The target is the TFIIB transcription factor from Cannabaceae.

Target sequence: MNNRAVKAAQEAFWNAKMLHIGTESYMAAIIYIITQLSDDKKPLKDISVATGVAEETIIDSYRRLYPFVSRIIPKWYSKEEDLKNLRCPRSRAKTEAGIYRSF

Starting binder: NEFAKILKELNEYEAKYNEERMEILREMVIAVLNGFSEKVKKKIRRQFKALMREHRKKMKEFRKKLKKVAAQ

Folding the sequences together gives this model.
Amino acid sequence: MNNRAVKAAQEAFWNAKMLHIGTESYMAAIIYIITQLSDDKKPLKDISVATGVAEETIIDSYRRLYPFVSRIIPKWYSKEEDLKNLRCPRSRAKTEAGIYRSF
Amino acid sequence: NEFAKILKELNEYEAKYNEERMEILREMVIAVLNGFSEKVKKKIRRQFKALMREHRKKMKEFRKKLKKVAAQ
């Protein structure tokens, strides 16, 4: 499971970069999406603690990635039906956009 | 020519930068899935921040070199 998730995250990050939509701040959001598509779903807090990225920043980054999920997540990792079940979280905070963030 | 030389150096640097980013991403994913300690997570975050700072510095230098050649 860890090896599949690592490979999927790296491909997703590379795919986002090739589409010119990824930044360093999107790493946490990509990790979050990969866990949500797995059998071992991690809560947003676990991603925030591990990456050092605020939960609100992860949510904002996720919202920005959401339209591109089908092109970013490798087809071998998740089916289109599972991607359809991902929800787009509503942003509630007045944070800066999650395009550039320090970890 | 000078333009081509600078662009070649930029591309070589970007390749190295991307390799280092992928390794940090790997470490972050493993840390999340295995629930590693805060000490390990802080080390990974510091490595990532240092890499981002260096990247910004390098890109600023490349932009400055390219502007100088273009002004000639």

Every structure described here, and every gain, loss or tie, is an estimate from computation rather than a measurement.

We begin with p.Asn34Leu, in the binder's first helix, and predicted affinity decreases. In the starting design, our first parent, Asn34 hydrogen bonds to the target's Asn2. Leucine's side chain cannot do that, which may explain the loss, although the variant is not placed on the target reliably enough to check.

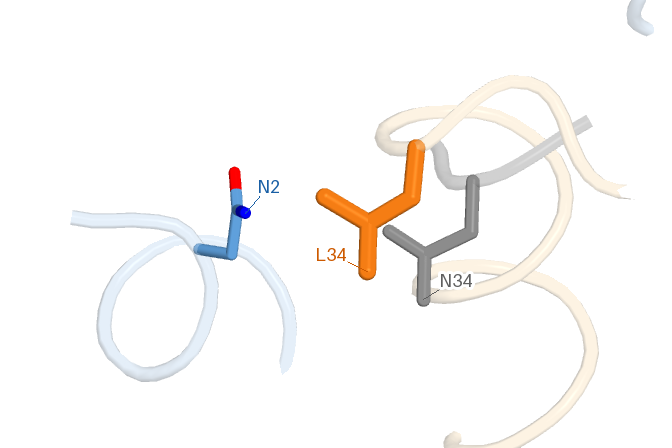
The p.Asn34Leu site beside target Asn2, with the old side chain in gray, the new one in orange and target residues in blue. These views use one predicted model apiece and draw its polar contacts as dashes; the text follows the consensus of the predictions, so the two can differ.

Pairing p.Arg21Asp in the first helix with p.Phe48Leu in the second leaves predicted affinity about unchanged. Arg21 lies against the target's Phe13 and Glu24, close to the like charge of its Lys17. Aspartate gives up that packing and forms a salt bridge with Lys17. The smaller Leu48 keeps target Met27 but loses Glu24 and Phe103, so better charge pairing may be offset by poorer packing.

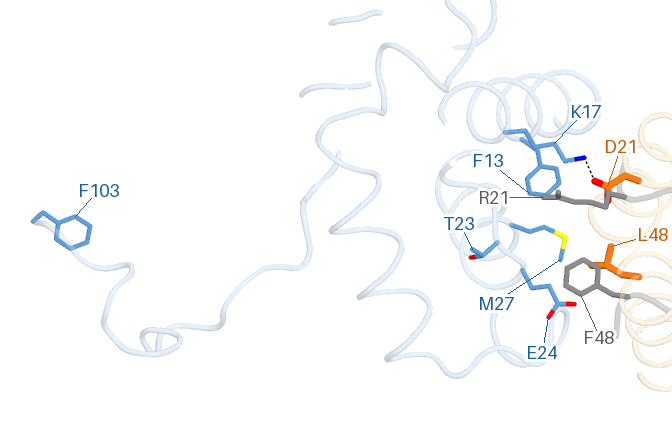
Mutations p.Arg21Asp and p.Phe48Leu, with target Phe13, Lys17, Glu24, Met27 and Phe103.

A variant carrying p.Val29Arg and p.Arg45Ala underperforms in silico. The parent's Val29, on the first helix, nestles among target Ala5, Val6 and Ile31. From the second helix, Arg45 hydrogen bonds to the backbone of target Val49 and rests against Thr51 and Gly52. The variant's binding geometry is uncertain, and either a long, charged side chain in a greasy spot or the lost hydrogen bond could be responsible.

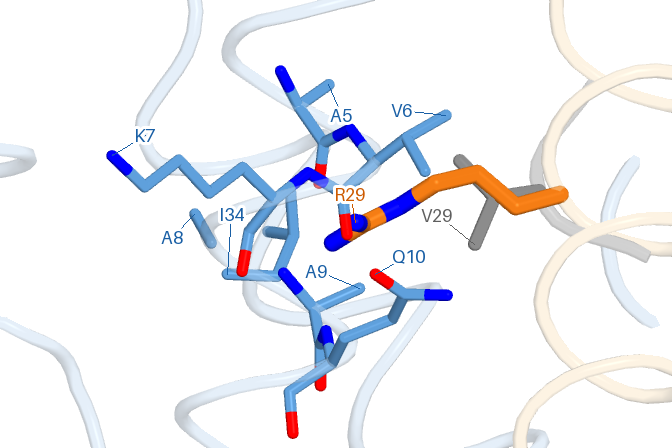
Mutation p.Val29Arg, laid onto the parent's pose, near target Ala5, Val6 and Ala9.

With p.Met22Leu, p.Met28Trp and p.Glu38Leu together, the design comes out behind in the prediction. In the parent's first helix, Met22 covers target Gln10, Phe13 and Trp14, while Met28 meets Met27, Ile31 and Phe103. Glu38, on the second helix, only grazes target Val49. Branched leucine or bulky tryptophan may fit less well than flexible methionine, but no dependable pose emerges and the effects cannot be separated.

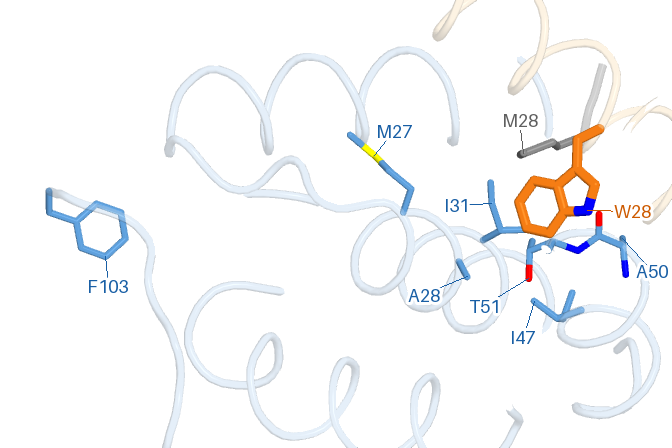
Mutation p.Met28Trp among target Met27, Ile31, Ile47 and Phe103.

The second-helix mutations p.Arg45Gln and p.Phe48Met come out level in the prediction. Glutamine reproduces arginine's hydrogen bond to the target's Val49 backbone and its contacts with Thr51 and Gly52, suggesting that the positive charge is dispensable. Met48, like leucine earlier, keeps only target Met27, so the aromatic ring seems optional too.

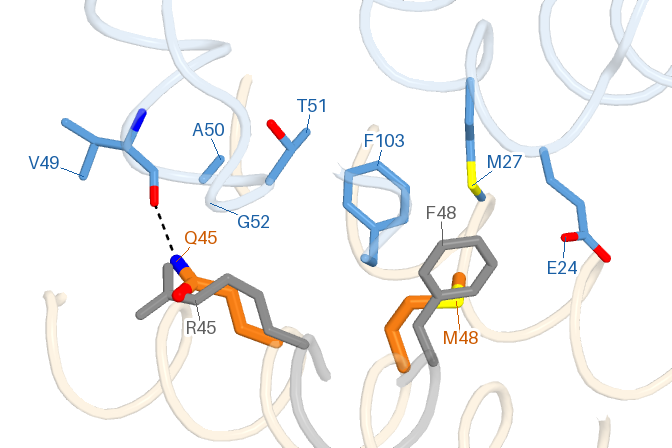
Mutations p.Arg45Gln and p.Phe48Met, with target Met27, Val49, Thr51 and Gly52.

On its own, p.Leu25Arg performs much like the parent in silico. That is surprising, because Leu25 sits mid-interface on the first helix, against target Gln10, Phe13, Met27 and Ile31. Arginine's long hydrocarbon stem might stand in for leucine, but the variant's placement is unreliable and the contacts cannot explain the tie.

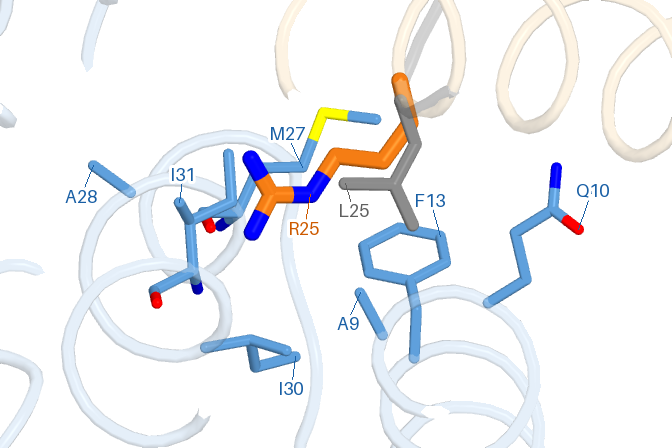
Mutation p.Leu25Arg, laid onto the parent's pose, among target Gln10, Phe13, Met27 and Ile31.

When p.Arg21Asp is tried alone, predicted affinity holds steady. The mutation removes the like charge near target Lys17, along with the long side chain that reaches Phe13 and Glu24. The modelled complex is too uncertain to confirm the earlier salt bridge, and reversing this charge brings no evident benefit.

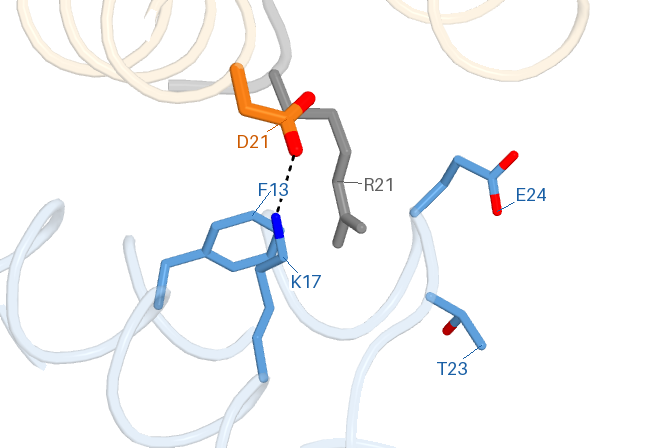
Mutation p.Arg21Asp near target Phe13, Lys17 and Glu24.

Combining p.Met22Glu, p.Leu25Trp and p.Arg45Gln gives a tie in the prediction. Glu22 has no lasting contact where methionine covered target Gln10, Phe13 and Trp14, and Gln45 retains only Gly52. Trp25 keeps target Phe13, Met27 and Ile31, trading Gln10 for Glu24 and Thr51. The binder also shifts on the target, and the large ring's new packing may compensate for the losses.

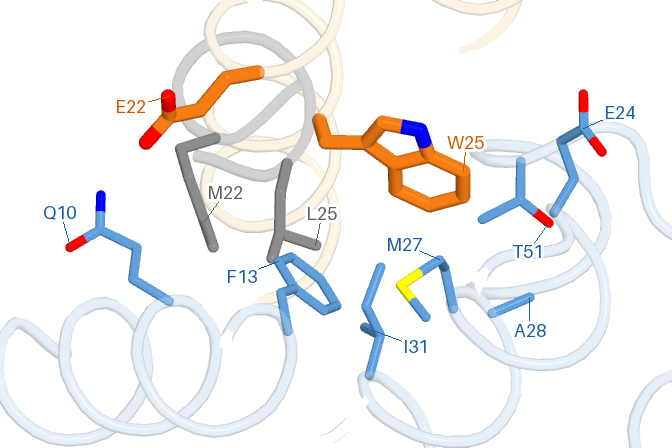
Mutations p.Leu25Trp and p.Met22Glu, with target Gln10, Phe13, Glu24, Met27, Ile31 and Thr51.

Predicted affinity decreases with p.Met22Leu and p.Val32Tyr, both in the first helix. The parent's compact Val32 fits against target Lys42, Ile47 and Ala50, where tyrosine may be too large. However, the variant has no trustworthy pose, and replacing Met22 could also disturb packing against target Phe13 and Trp14.

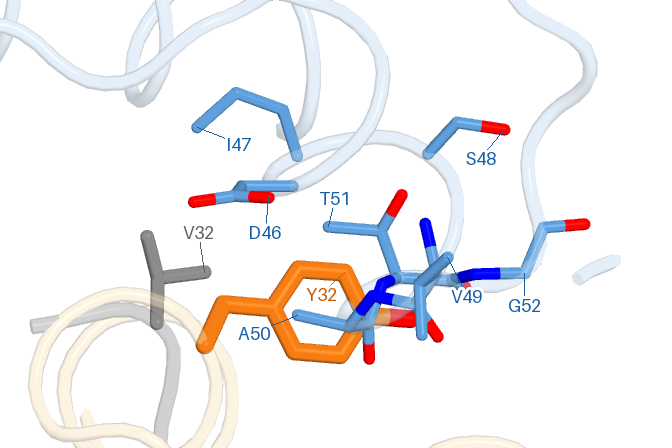
Mutation p.Val32Tyr, laid onto the parent's pose, near target Ile47, Val49 and Ala50.

The second-helix mutation p.Arg56Leu makes no real difference in silico. Neither residue keeps in contact with the target, so a neutral result is reasonable. Elsewhere, the binder's Met28 gains target Thr51, and its Asn18 loses a hydrogen bond to target Lys17.

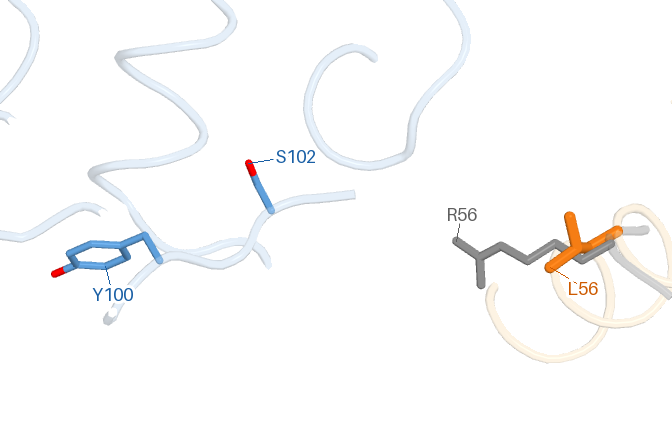
Mutation p.Arg56Leu, with target Tyr100 and Ser102.

With p.Val29Ser, the design comes out behind in the prediction. Serine is smaller and more polar than valine, a poor match for the nonpolar patch of target Ala5, Val6 and Ile31. The new pose is uncertain, but this single mutation, in line with the earlier arginine variant, suggests that position 29 needs a hydrophobic side chain.

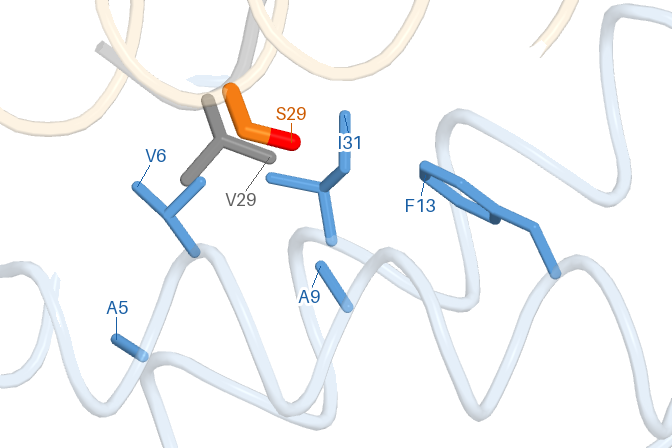
Mutation p.Val29Ser among target Ala5, Val6, Ala9, Phe13 and Ile31.

With p.Asn18Phe, in the first helix, the design comes out ahead in the prediction. Asparagine touches target Trp14 and hydrogen bonds to Lys17, whereas phenylalanine lies against Phe13, Trp14 and Lys17 together. Covering aromatic rings and lysine's hydrocarbon stem is probably worth more than an exposed hydrogen bond that competes with water. The binder's Leu25 also picks up target Ala9. This variant becomes the parent.

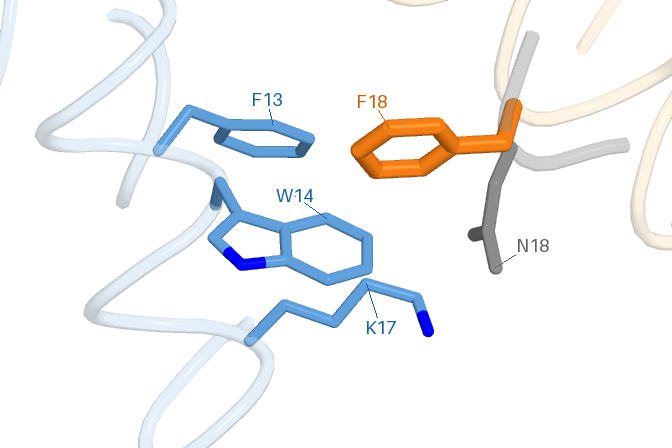
Mutation p.Asn18Phe beside target Phe13, Trp14 and Lys17.

Adding p.Met22Lys, p.Arg26Asn and p.Phe48Met makes predicted affinity decrease sharply. In the parent, Met22 contacts target Gln10 and Phe13, Arg26 leans on Val6 from the first helix, and Phe48 meets Met27. Methionine at 48 was tolerated earlier, which points toward the charge at 22 or the shorter side chain at 26. That remains a guess, since the variant cannot be positioned with confidence and another charged residue, Glu22, appeared in a tie.

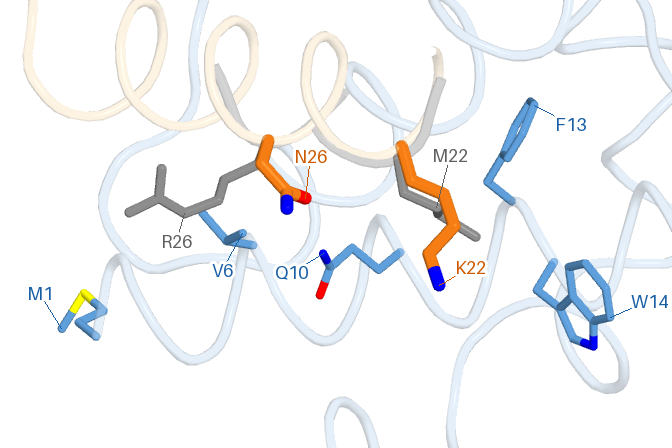
Mutations p.Met22Lys and p.Arg26Asn, with target Val6, Gln10, Phe13 and Trp14.

The combination of p.Phe18Val, p.Arg21His and p.Phe48Leu underperforms in silico. Val18 still reaches target Trp14 but falls short of Phe13 and Lys17. His21 keeps target Phe13 and loses Met27, while Leu48 preserves its own contact with Met27. Thinner coverage of the aromatic patch is a likely cause and fits the earlier gain from Phe18, though histidine may contribute.

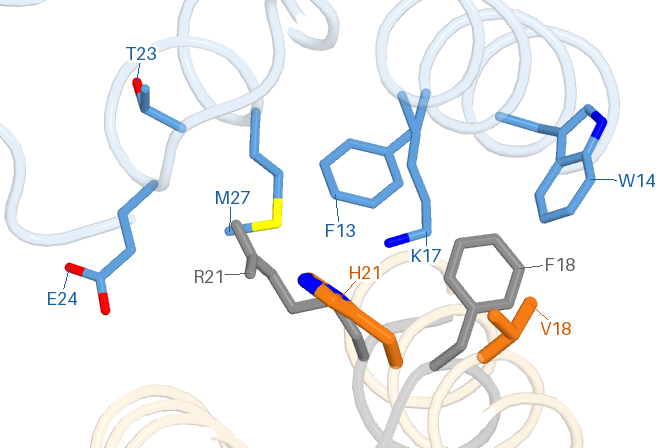
Mutations p.Phe18Val and p.Arg21His, with target Phe13, Trp14, Lys17 and Met27.

The combination of p.Arg21Leu, p.Lys41Arg and p.Phe48Leu outperforms the parent in silico. Leu21 keeps target Phe13 and Met27 and adds Glu24, placing an uncharged side chain on a largely hydrophobic surface. On the second helix, position 41 moves from target Ala50 to Val49, and Leu48 has no persistent contact. Leu21 is a plausible source of the gain, but it is not tested alone. All three mutations pass into the new parent.

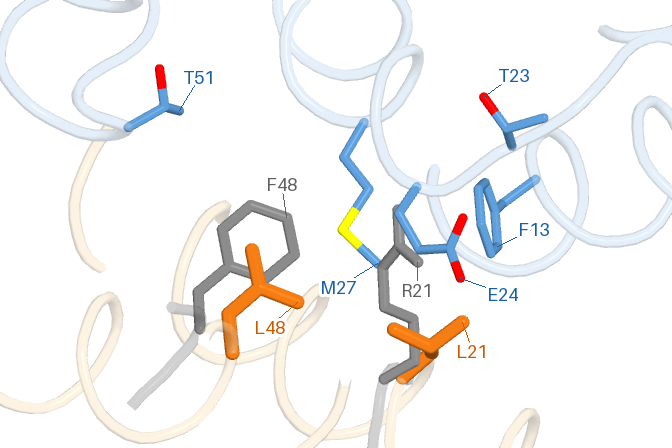
Mutations p.Arg21Leu and p.Phe48Leu, with target Phe13, Glu24 and Met27.

Predicted affinity decreases with p.Leu25Gly. The parent's Leu25 fills the space between target Ala9, Gln10, Phe13, Met27 and Ile31, whereas glycine only brushes Phe13 and Met27. The binder's Phe18 and Leu21 also lose target Phe13 and meet Thr23 instead. Since arginine and tryptophan were tolerated here, the problem is probably the empty space, perhaps compounded by glycine's tendency to loosen helices.

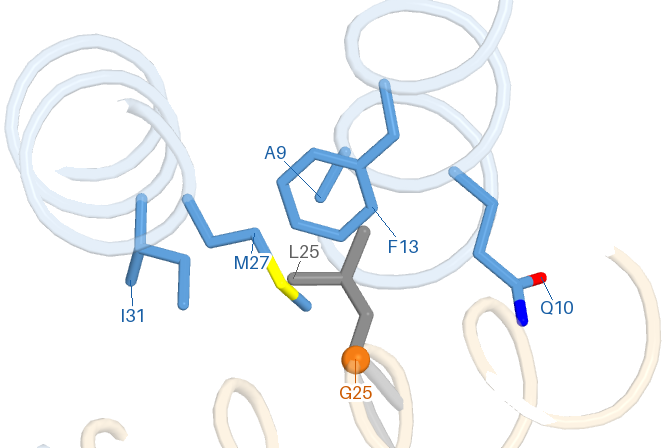
Mutation p.Leu25Gly among target Ala9, Gln10, Phe13, Met27 and Ile31.

Predicted affinity increases with p.Phe36Ser and p.Arg41Tyr. Position 36, in the loop between the binder's helices, makes no sustained target contact with either side chain. Tyr41 spans target Val49 and Ala50 where arginine met only Val49, and the binder's Arg45 gains a hydrogen bond to the Ala50 backbone, though its Val32 loses target Lys42 and Ile47. A flat ring on this small nonpolar patch may explain the gain, but an indirect effect of serine cannot be excluded. Both mutations are kept.

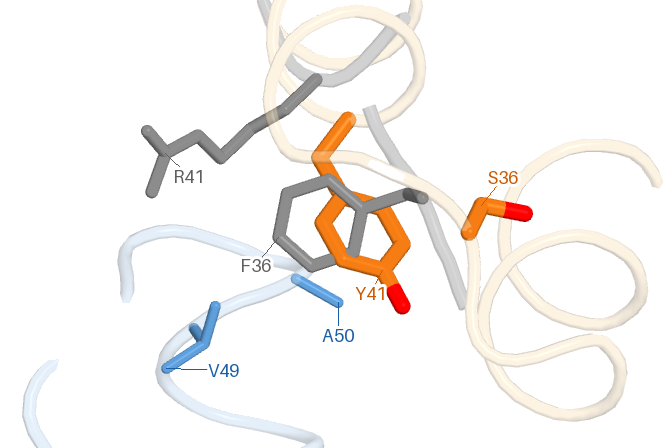
Mutations p.Arg41Tyr and p.Phe36Ser, with target Val49 and Ala50.

That variant is the best overall, with a confidently modelled interface, and it comes out far ahead of the starting design in the prediction. Relative to the start, it carries p.Asn18Phe, p.Arg21Leu, p.Phe36Ser, p.Lys41Tyr and p.Phe48Leu.

Final binder: NEFAKILKELNEYEAKYFEELMEILREMVIAVLNGSSEKVYKKIRRQLKALMREHRKKMKEFRKKLKKVAAQ

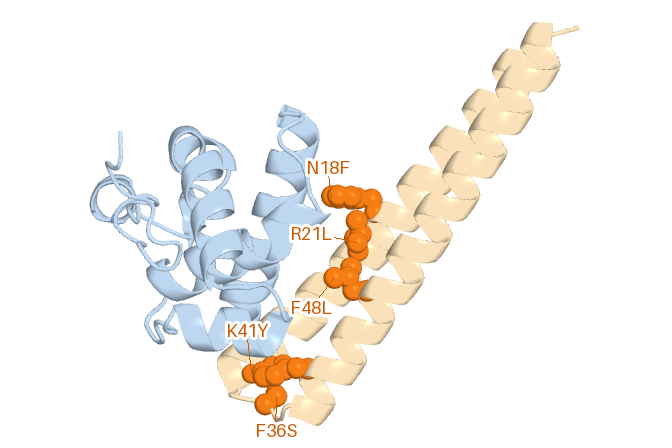
The whole final complex, with the target in pale blue, the binder in pale orange and the side chains that differ from the start as orange spheres.

For this target, the predictions favor a broad hydrophobic face on the binder's first helix. The clearest gain comes from an aromatic ring at binder position 18, covering target Phe13, Trp14 and Lys17. Leucine at 21 and methionine at 22 accompany it around target Phe13 in the best design. Position 25 needs a substantial side chain to fill the space by target Met27 and Ile31, and position 29 suits a compact hydrophobic one beside target Ala5 and Val6. At the edge, Asn34 is worth keeping for its hydrogen bond to target Asn2.

On the binder's second helix, the predictions favor tyrosine at 41 against target Val49 and Ala50, although it was only tested with Ser36. Position 45 suits a long hydrogen bond donor, arginine or glutamine, that can reach the neighboring target backbone. Position 48 accepts several hydrophobic residues near target Met27, and position 56 seems to matter little.

The changes to avoid are glycine at 25, serine at 29 and leucine at 34, each of which lowers predicted affinity by itself. Arginine at 29, bulky aromatics at 28 or 32, leucine or lysine at 22 and asparagine at 26 also deserve caution, though the evidence against them comes only from combined mutations.